# Minibinder against a GNAT family N-acetyltransferase

Target, GNAT family N-acetyltransferase (possibly one domain of it): MTYALTHDHALRRFDLAQDGVPVAHALYEERGDRLAIYHTEVDRTLRGRGVGAELVSRVLDEVRSTGKSVIPACAYVRSFIADNPEYGDLVA

Binder, starting design, 88 residues: GEGEDEEDDLWMSFYDLAEAYPPDAEAVRRFVESFEEAHPDDVEWERNLIRFRSVAAARRFRREAVRVLGPPKNPLFEQALAAYAARR

Co-folded model of the target and the binder:
């Protein structure tokens, strides 16, 4: 399996593809250098298979690489960071 | 400056609040609009984000939401509020 994350800045959306097929996305609003992630969605047929975690980990990795931070406005991202505290320094 | 106050606030997705309270998203939207009008210093609603300015504001919102809409259908807001209160 090959995951790829793309970032649509105009739509303020991250898209995750698995083997070239769109499987999940995250929506955000900008607050300066902070991305307020307010919604995540995973393809119904792939729920419970770790796709959401793959999405959020890759989004947070990209946020870190660009020197930005996050506001975990949705429950999934909030819970993910609580369960993966290595991302806690990104919360601003 | 003022950006630090935003970092200390509780930010909630409208999607999560609409899922948390009965009966549907439209009822939740009307409640949030009414609450914001009645308590302009407690909350700020911009598109898909609802910002609570304090633990007291979030607790007031919770109390009024239960009174007007009914008990929540899931623990999403309750958990976010509890974590926020513990940080304060």
């Amino acid at each position: 399996m090959t995951y790829a994350l793309t970032h649509d800045h105009a739509l303020r959306r991250f898209d995750l593809a698995q083997d070239g097929v769109p499987v999940a996305h995250a929506l955000y609003e900008e607050r300066g250098d902070r991305l307020a992630i307010y919604h995540t969605e995973v393809d119904r047929t792939l729920r419970g298979r770790g796709v959401g975690a793959e999405l959020v980990s890759r989004v947070l990795d990209e946020v870190r690489s660009t020197g930005k931070s996050v506001i975990p406005a949705c429950a999934y991202v909030r819970s993910f960071i609580a369960d993966n505290p290595e991302y806690g320094d990104l919360v601003a | 400056g003022e950006g630090e106050d935003e970092e200390d606030d509780l930010w909630m997705s409208f999607y999560d609040l609409a899922e948390a309270y009965p009966p549907d998203a439209e009822a939740v939207r009307r409640f949030v609009e009414s609450f914001e009008e009645a308590h302009p210093d407690d909350v700020e609603w911009e598109r898909n984000l609802i910002r609570f300015r304090s633990v007291a504001a979030a607790r007031r919102f919770r109390r009024e939401a239960v009174r007007v809409l009914g008990p929540p259908k899931n623990p999403l807001f309750e958990q976010a509020l509890a974590a926020y209160a513990a940080r304060r």

## The site

GNAT enzymes transfer an acetyl group from acetyl-CoA to their substrates. The part of the target that matters here combines strand residues (L27, E29, R31, R34, A36, Y38, H39, I71) with a loop and helix stretch around A73, C74, A75, R78 and S79, plus V91 near the chain's end. It is a mixed surface: arginines and a glutamate give it charge, Y38 and H39 give it aromatic faces, and A36, C74 and A75 are small.

The starting binder meets this surface with several segments. On its first strand, W11 packs against the target's R31 and I71, and S13 bonds with the target's Y38 and A73. At the start of its first helix, Y15 lies on the target's Y38 and H39, while D16 reaches C74 and A75. E46, R47, N48 and L49 cover the target's strands, with E46 salt-bridged to R31. From the last helix, L76 touches A75 and A80 touches R78.

All structures and effects described here are computed, the effects from interface scores; nothing was measured in the laboratory. Each trial is compared with the baseline, meaning the best design so far.

## Trial 1: D16W/R47E

Let's talk about D16W/R47E. The pair is predicted to hurt binding to the target, and by a large margin, so the baseline is still the starting design. In that design, D16 hydrogen-bonds through its side chain to the backbone of the target's A75 and packs against C74. R47 forms a salt bridge with the target's E29, although it also sits near R12, a like charge. The variant's modelled complex is too uncertain to show what replaces these contacts. A likely problem is charge: E47 would bring a negative side chain towards E29. The two substitutions came together, so the loss can't be divided between them.

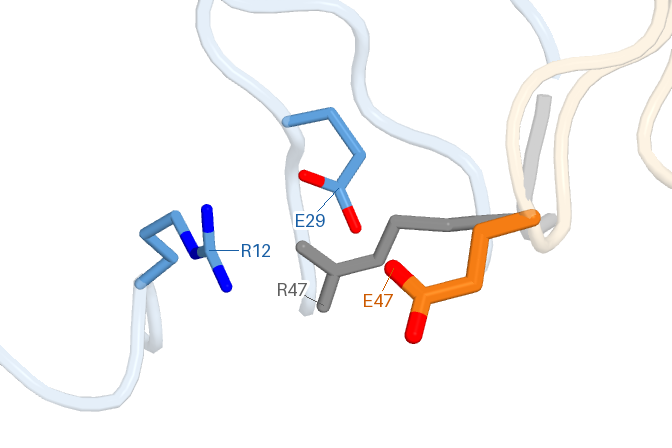
Close-up of R47E laid onto the earlier design's pose, with the old side chain in gray, the new one in orange and the target's R12 and E29 in blue. Each close-up shows one of several predicted models, with close polar atoms joined by dashes; a bond that most other predictions lack is treated as absent in the text.

## Trial 2: G3E/E46D

The complex formed by the target and the binder bearing G3E/E46D is likely tighter than with the baseline, and the pair is carried forward. Position 3 is in a loop and has no steady contact with the target before or after. At position 46, on the binder's second strand, aspartate keeps the salt bridge to the target's R31 that glutamate made, though it now also lies near E29, a like charge. The neighbouring R47 no longer contacts R12 or E29. Keeping an acid beside R31 makes sense, but the contacts don't show where the gain comes from, and neither substitution can be credited alone.

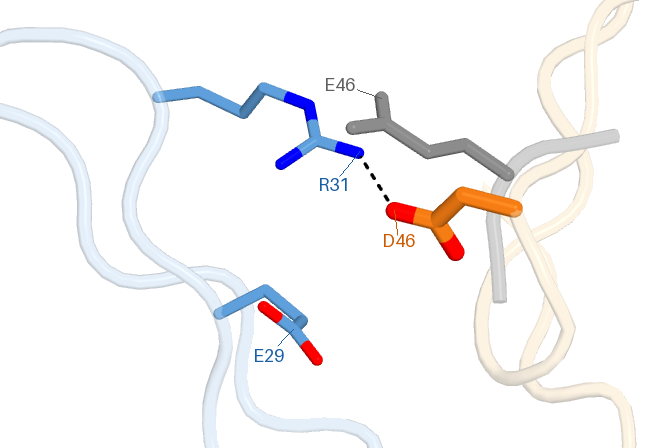
Close-up of E46D, with the target's E29 and R31.

## Trial 3: N48H

When N48H is introduced into the baseline, binding to the target is predicted to be essentially unchanged, and the substitution is not kept. N48 sits in the loop before the binder's third strand, where it hydrogen-bonds to the target's E29 and packs against Y38. Histidine keeps both contacts and adds a hydrogen bond to Y38. Both side chains are polar and can hydrogen-bond, which probably explains why they are interchangeable here. The extra bond brings no visible benefit.

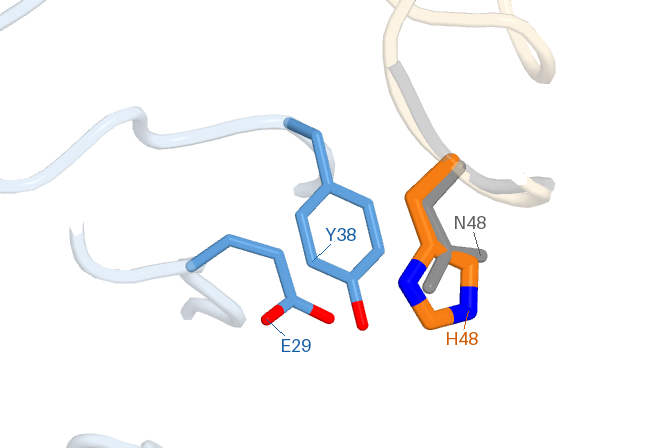
Close-up of N48H, with the target's E29 and Y38.

## Trial 4: L49D

It is binding to the target that is assessed for the L49D variant; the variant is predicted to bind far less strongly than the baseline, which stays in place. L49, on the binder's third strand, packs against E29, A36 and Y38 of the target. No dependable pose emerges with aspartate, so its new surroundings can't be described. The likely reason is polarity: a greasy side chain that fills a contact patch gives way to a charged one, which is costly to bury and has the same charge as the nearby E29.

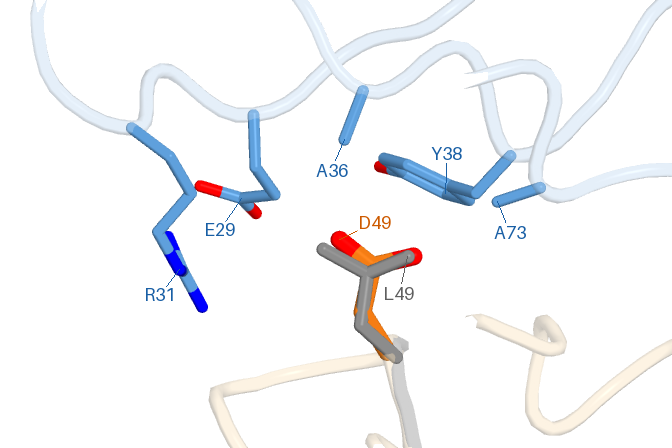
Close-up of L49D laid onto the earlier design's pose, with the target's E29, R31, A36, Y38 and A73.

## Trial 5: S13V/L76V

Let's talk about S13V/L76V. Together these are predicted to hurt binding to the target badly, and the baseline doesn't change. S13, on the binder's first strand, does a lot for a small residue: its side chain hydrogen-bonds to the backbone of the target's Y38, its backbone pairs with that of A73, and it packs against Y38 and C74. L76, on the last helix, packs against A75. The model of the variant is too unsure to trace either position. Valine has no side-chain group that can hydrogen-bond, so losing the bond to Y38 is a plausible cause, but the smaller side chain at position 76 may contribute too.

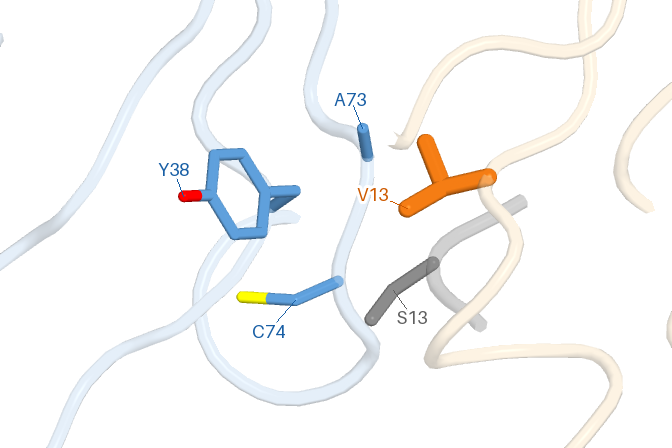
Close-up of S13V, with the target's Y38, A73 and C74.

## Trial 6: E6D/S13K

The complex formed by the target and the binder bearing E6D/S13K is likely much looser than with the baseline, so neither substitution is adopted. E6, in the loop near the binder's start, forms a salt bridge with the target's R34. Aspartate has the same charge on a shorter side chain. S13 makes the tight set of contacts with Y38, A73 and C74 described above, and lysine is far longer and carries a charge. That bulk is the more obvious suspect, but the variant has no reliable pose and the two changes are not separated.

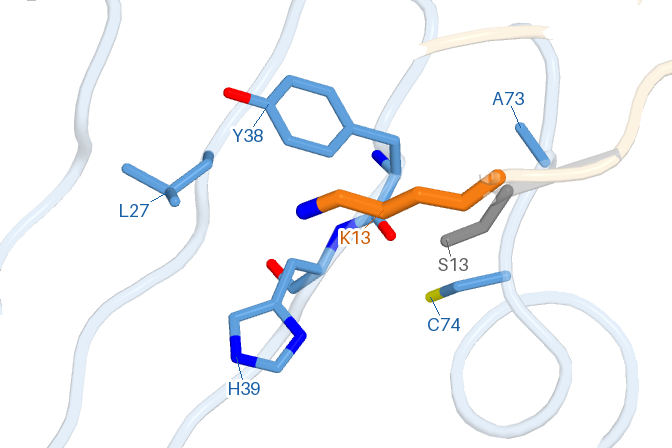
Close-up of S13K laid onto the earlier design's pose, with the target's L27, Y38, H39, A73 and C74.

## Trial 7: D16M

When D16M is introduced into the baseline, binding to the target is predicted to be greatly weakened, and D16 is retained. This tests position 16 on its own. The aspartate, at the start of the binder's first helix, packs against the target's C74 and A75 and hydrogen-bonds to the backbone of A75. Methionine is hydrophobic and can't replace that bond, which is the likely reason for the loss. Its own contacts remain unknown, because the predicted complex isn't well defined.

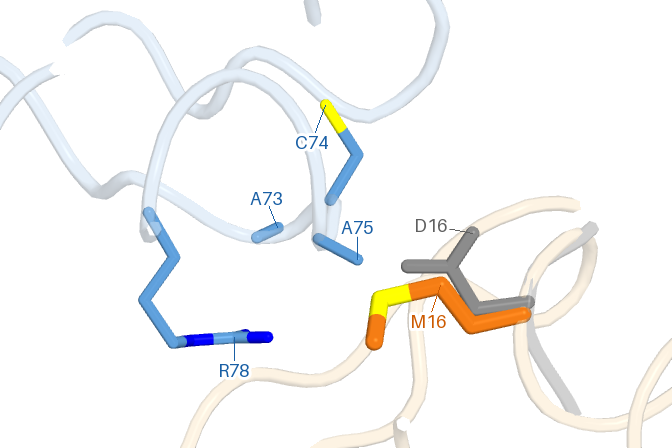
Close-up of D16M laid onto the earlier design's pose, with the target's A73, C74, A75 and R78.

## Trial 8: N74F

It is binding to the target that is assessed for the N74F variant; the variant is predicted to bind more strongly than the baseline and becomes the new one. Position 74 is in the loop leading to the binder's last helix, and neither asparagine nor phenylalanine has a steady contact with the target. The differences appear elsewhere. Q79, on that last helix, now hydrogen-bonds to the backbone of the target's A75 and to R78, and packs against R78. In exchange, W11 loses a backbone hydrogen bond to R78, and L76 no longer packs against A75. The effect seems to be indirect, perhaps through the way the large aromatic ring settles the binder's own helix, but the contacts can't confirm that.

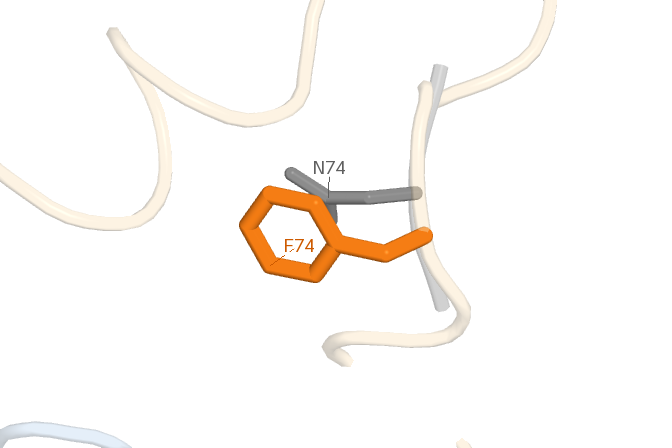
Close-up of N74F, with no target residue near enough to be drawn.

## Trial 9: A27T/A83S

Let's talk about A27T/A83S. The pair isn't expected to change binding to the target noticeably, and it is left out of the baseline. A27, on the binder's second helix, has no steady contact with the target, and neither does threonine. A83, on the last helix, is only marginally in contact with the target's R78, while serine packs against it more fully. D46 also comes near E29 again, a like charge. Both substitutions are small and lie at the margin of the interface or beyond it, which fits the flat result.

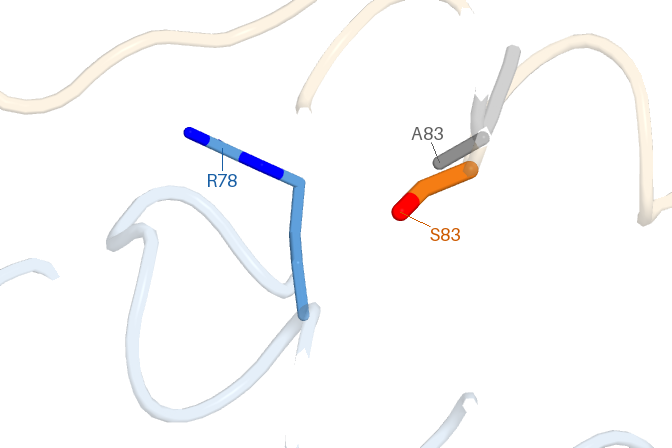
Close-up of A83S, with the target's R78.

## Trial 10: Q79D

The complex formed by the target and the binder bearing Q79D is likely looser than with the baseline, so Q79 stays. The glutamine hydrogen-bonds to the backbone of the target's A75 and to R78 and S79, and packs against A75 and R78. Aspartate keeps only a slight contact with R78. One might expect a negative charge to suit an arginine, but no salt bridge forms in the model. The shorter side chain probably can't maintain the glutamine's contacts.

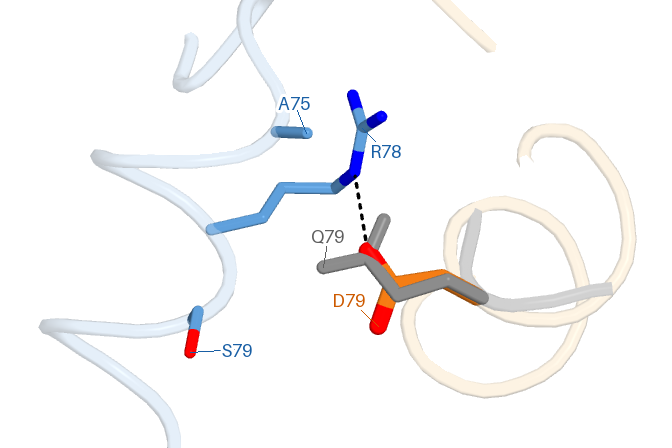
Close-up of Q79D, with the target's A75, R78 and S79.

## Trial 11: Y15R

When Y15R is introduced into the baseline, binding to the target is predicted to be severely weakened, and the tyrosine remains. Y15 begins the binder's first helix and packs against the target's Y38 and H39. Arginine still packs against both and even gains a hydrogen bond to H39, so the local contacts look healthy. The visible loss is at Q79, whose contacts with A75 and R78 disappear. Putting a positive charge where a neutral aromatic ring sat may be part of the trouble, but the contacts don't explain so large a drop.

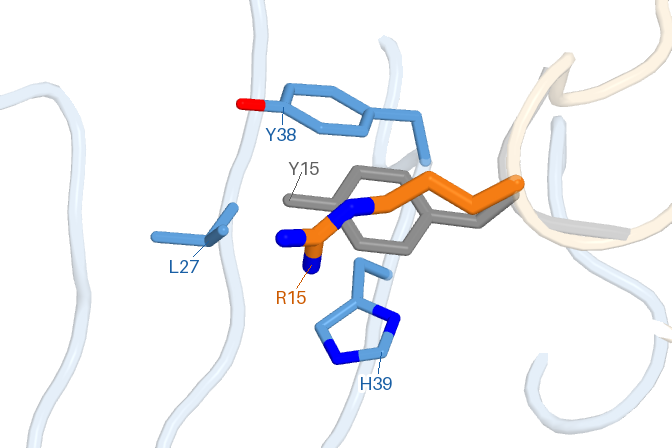
Close-up of Y15R, with the target's L27, Y38 and H39.

## Trial 12: D16M

It is binding to the target that is assessed for the D16M variant, now tried in the baseline that carries F74; the variant is predicted to bind far less strongly than that baseline, which is unchanged. D16 again packs against the target's C74 and hydrogen-bonds to the backbone of A75, and again the methionine variant gives no pose firm enough to interpret. The lost hydrogen bond is still the simplest explanation. The added contacts of Q79 nearby evidently don't make up for it.

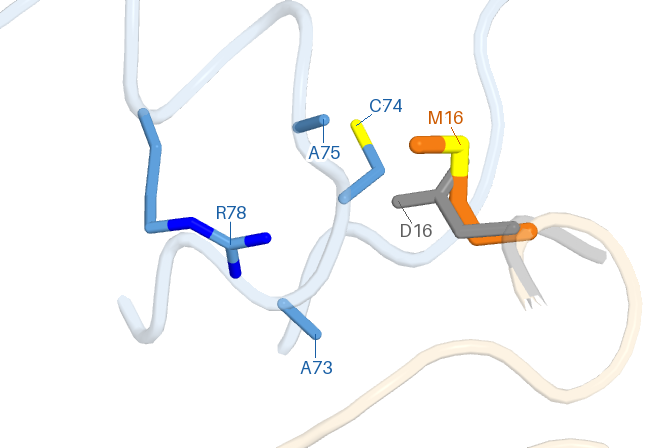
Close-up of D16M laid onto the pose of the design carrying F74, with the target's A73, C74, A75 and R78.

## Trial 13: M12Y

Let's talk about M12Y. It is predicted to hurt binding to the target strongly, and M12 is kept. This residue, on the binder's first strand between W11 and S13, makes only light contact with the target's A73 and R78, and tyrosine does the same. The changes are around it: W11 regains its backbone hydrogen bond to R78, but N48 loses its bond to E29, and Q79 loses those to R78 and the backbone of A75. Tyrosine's greater bulk may shift the binder slightly, at the expense of these more distant contacts.

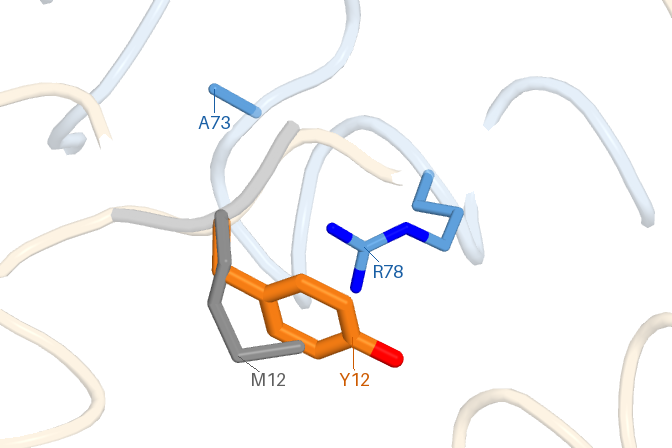
Close-up of M12Y, with the target's A73 and R78.

## Trial 14: Y15P/Y84F

The complex formed by the target and the binder bearing Y15P/Y84F is likely looser than with the baseline, and the pair is set aside. Proline at position 15 still packs against the target's Y38 but loses H39, which is consistent with its smaller, non-aromatic side chain. Y84, on the last helix, has no steady contact with the target, and neither does phenylalanine. W11 regains its backbone hydrogen bond to R78, without rescuing the design. The loss of H39 is the clearest change, but Y84F can't be ruled out as a contributor.

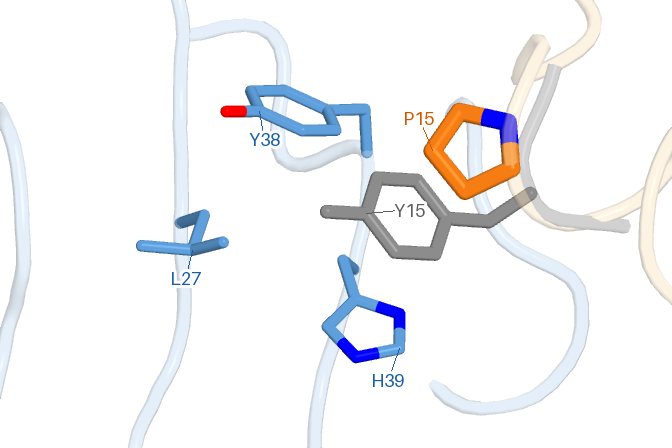
Close-up of Y15P, with the target's L27, Y38 and H39.

## Trial 15: Y15P/N48H

When Y15P/N48H is introduced into the baseline, binding to the target is predicted to be left essentially unchanged, and the baseline stands. Proline again keeps Y38 and gives up H39. Histidine at position 48 matches asparagine contact for contact, with hydrogen bonds to the target's E29 and Y38 and packing against Y38. W11 once more gains its backbone hydrogen bond to R78. So proline at position 15 isn't necessarily damaging in the model, although histidine may be offsetting a small cost.

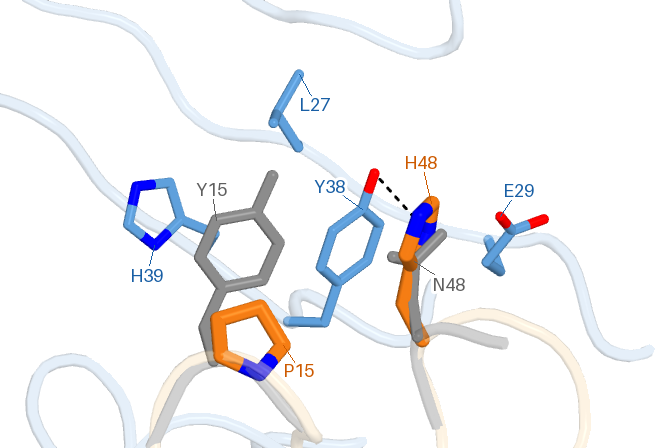
Close-up of Y15P and N48H, with the target's L27, E29, Y38 and H39.

## Trial 16: D46N

It is binding to the target that is assessed for the D46N variant; the variant is predicted to bind less strongly than the baseline, so D46 is kept. Asparagine is nearly the same size as aspartate but has no charge. The salt bridge to the target's R31 is gone, and only a faint contact with E29 remains. As a single substitution, this is good evidence that the negative charge itself matters here. Easing the repulsion with E29 doesn't compensate.

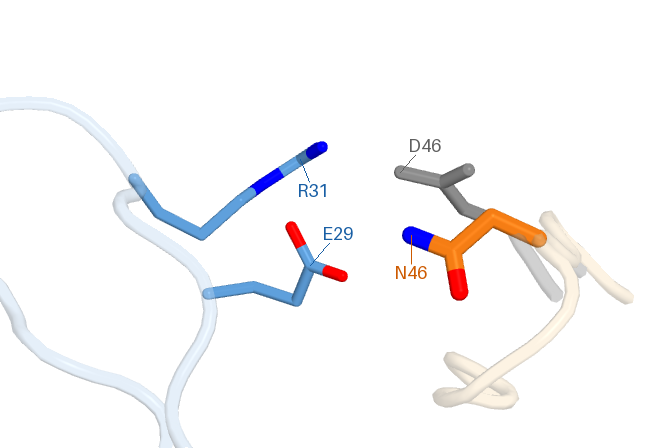
Close-up of D46N, with the target's E29 and R31.

## Trial 17: S34A/Y84F

Let's talk about S34A/Y84F. The two are predicted to hurt binding to the target by a wide margin, and neither is taken up. S34, on the binder's second helix, and Y84, on its last, both lack steady contacts with the target, and their replacements do too. What changes is Q79, which loses its contacts with A75 and R78, while W11 gains its backbone hydrogen bond to R78. Each substitution removes a hydroxyl group, which might matter within the binder itself, but the contacts don't settle this or show which change is responsible.

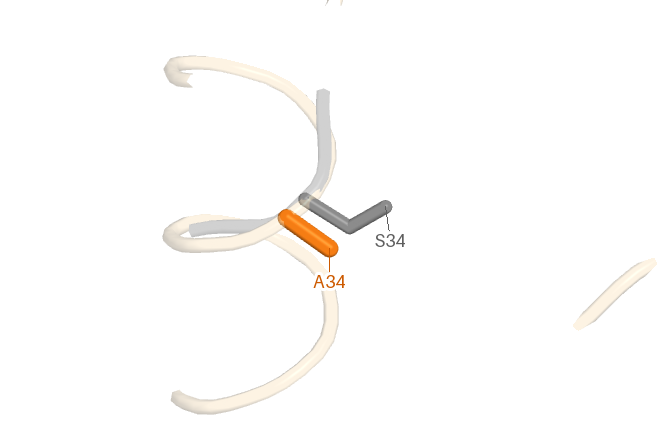
Close-up of S34A, with no target residue near enough to be drawn.

## Trial 18: Y15P/D41E

The complex formed by the target and the binder bearing Y15P/D41E is likely looser than with the baseline, which therefore keeps both original residues. Proline behaves as before, holding on to the target's Y38 and losing H39. D41, in a loop, has no steady contact with the target, and glutamate, with the same charge, has none either. The missing H39 contact may account for some of the loss, but D41E has not been tested separately.

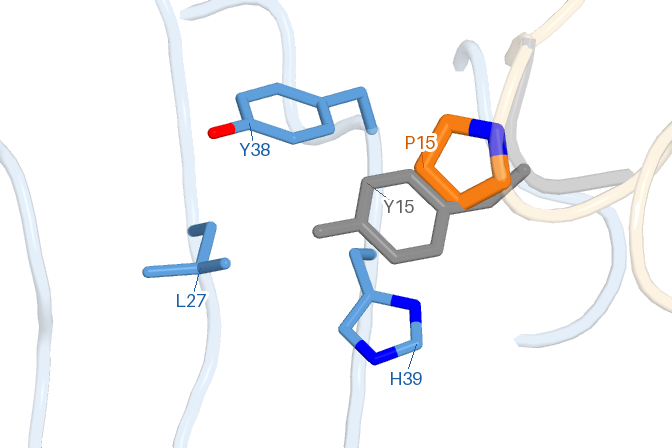
Close-up of Y15P, with the target's L27, Y38 and H39.

## The best design

The best design overall is the starting binder with G3E/E46D/N74F, and it is predicted to bind far more strongly than the start.

Binder, best design: GEEEDEEDDLWMSFYDLAEAYPPDAEAVRRFVESFEEAHPDDVEWDRNLIRFRSVAAARRFRREAVRVLGPPKFPLFEQALAAYAARR

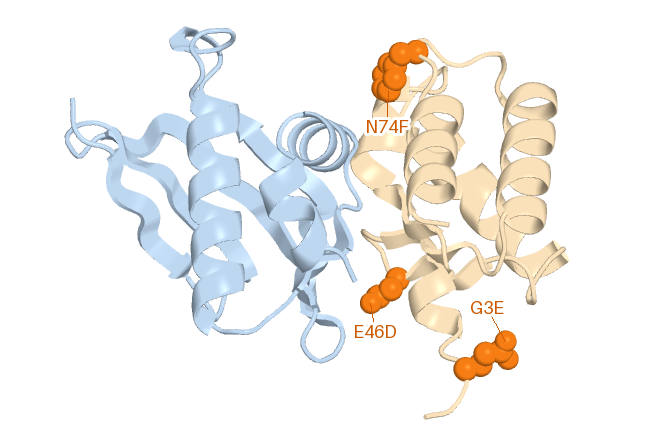
The whole complex, with the target in pale blue, the binder in pale orange and the side chains that differ from the start as orange spheres.

## What this target wants from a binder

The predictions favor a binder that matches each part of this mixed surface with its own chemistry. Beside the target's R31, position 46 needs a negative charge: aspartate serves well, and its neutral look-alike does worse. Facing E29, A36 and Y38, position 49 calls for a hydrophobic side chain such as leucine, and a charge there is best avoided. Position 48, next to E29 and Y38, accepts either asparagine or histidine.

Around C74 and A75, D16 appears hard to replace. Methionine fails there in two baselines, and tryptophan fares no better, though only alongside another change. S13 is best left small and able to hydrogen-bond; valine and lysine both accompany large losses, but always with a second substitution. At position 79, glutamine is favored over the shorter aspartate for reaching A75, R78 and S79.

Y15 suits the aromatic pair Y38 and H39. Arginine is strongly disfavored there, while proline gives mixed results and was never tried alone. Bulk at position 12 is also best avoided, even though that residue hardly meets the target.

Finally, residues away from the interface deserve attention. N74F helps in the model without a steady contact of its own, and S34A/Y84F is costly without touching the target. W11, A80 and R87 also line the predicted interface, against R31 and I71, R78, and V91 respectively, but no substitution tests them, so their importance remains open.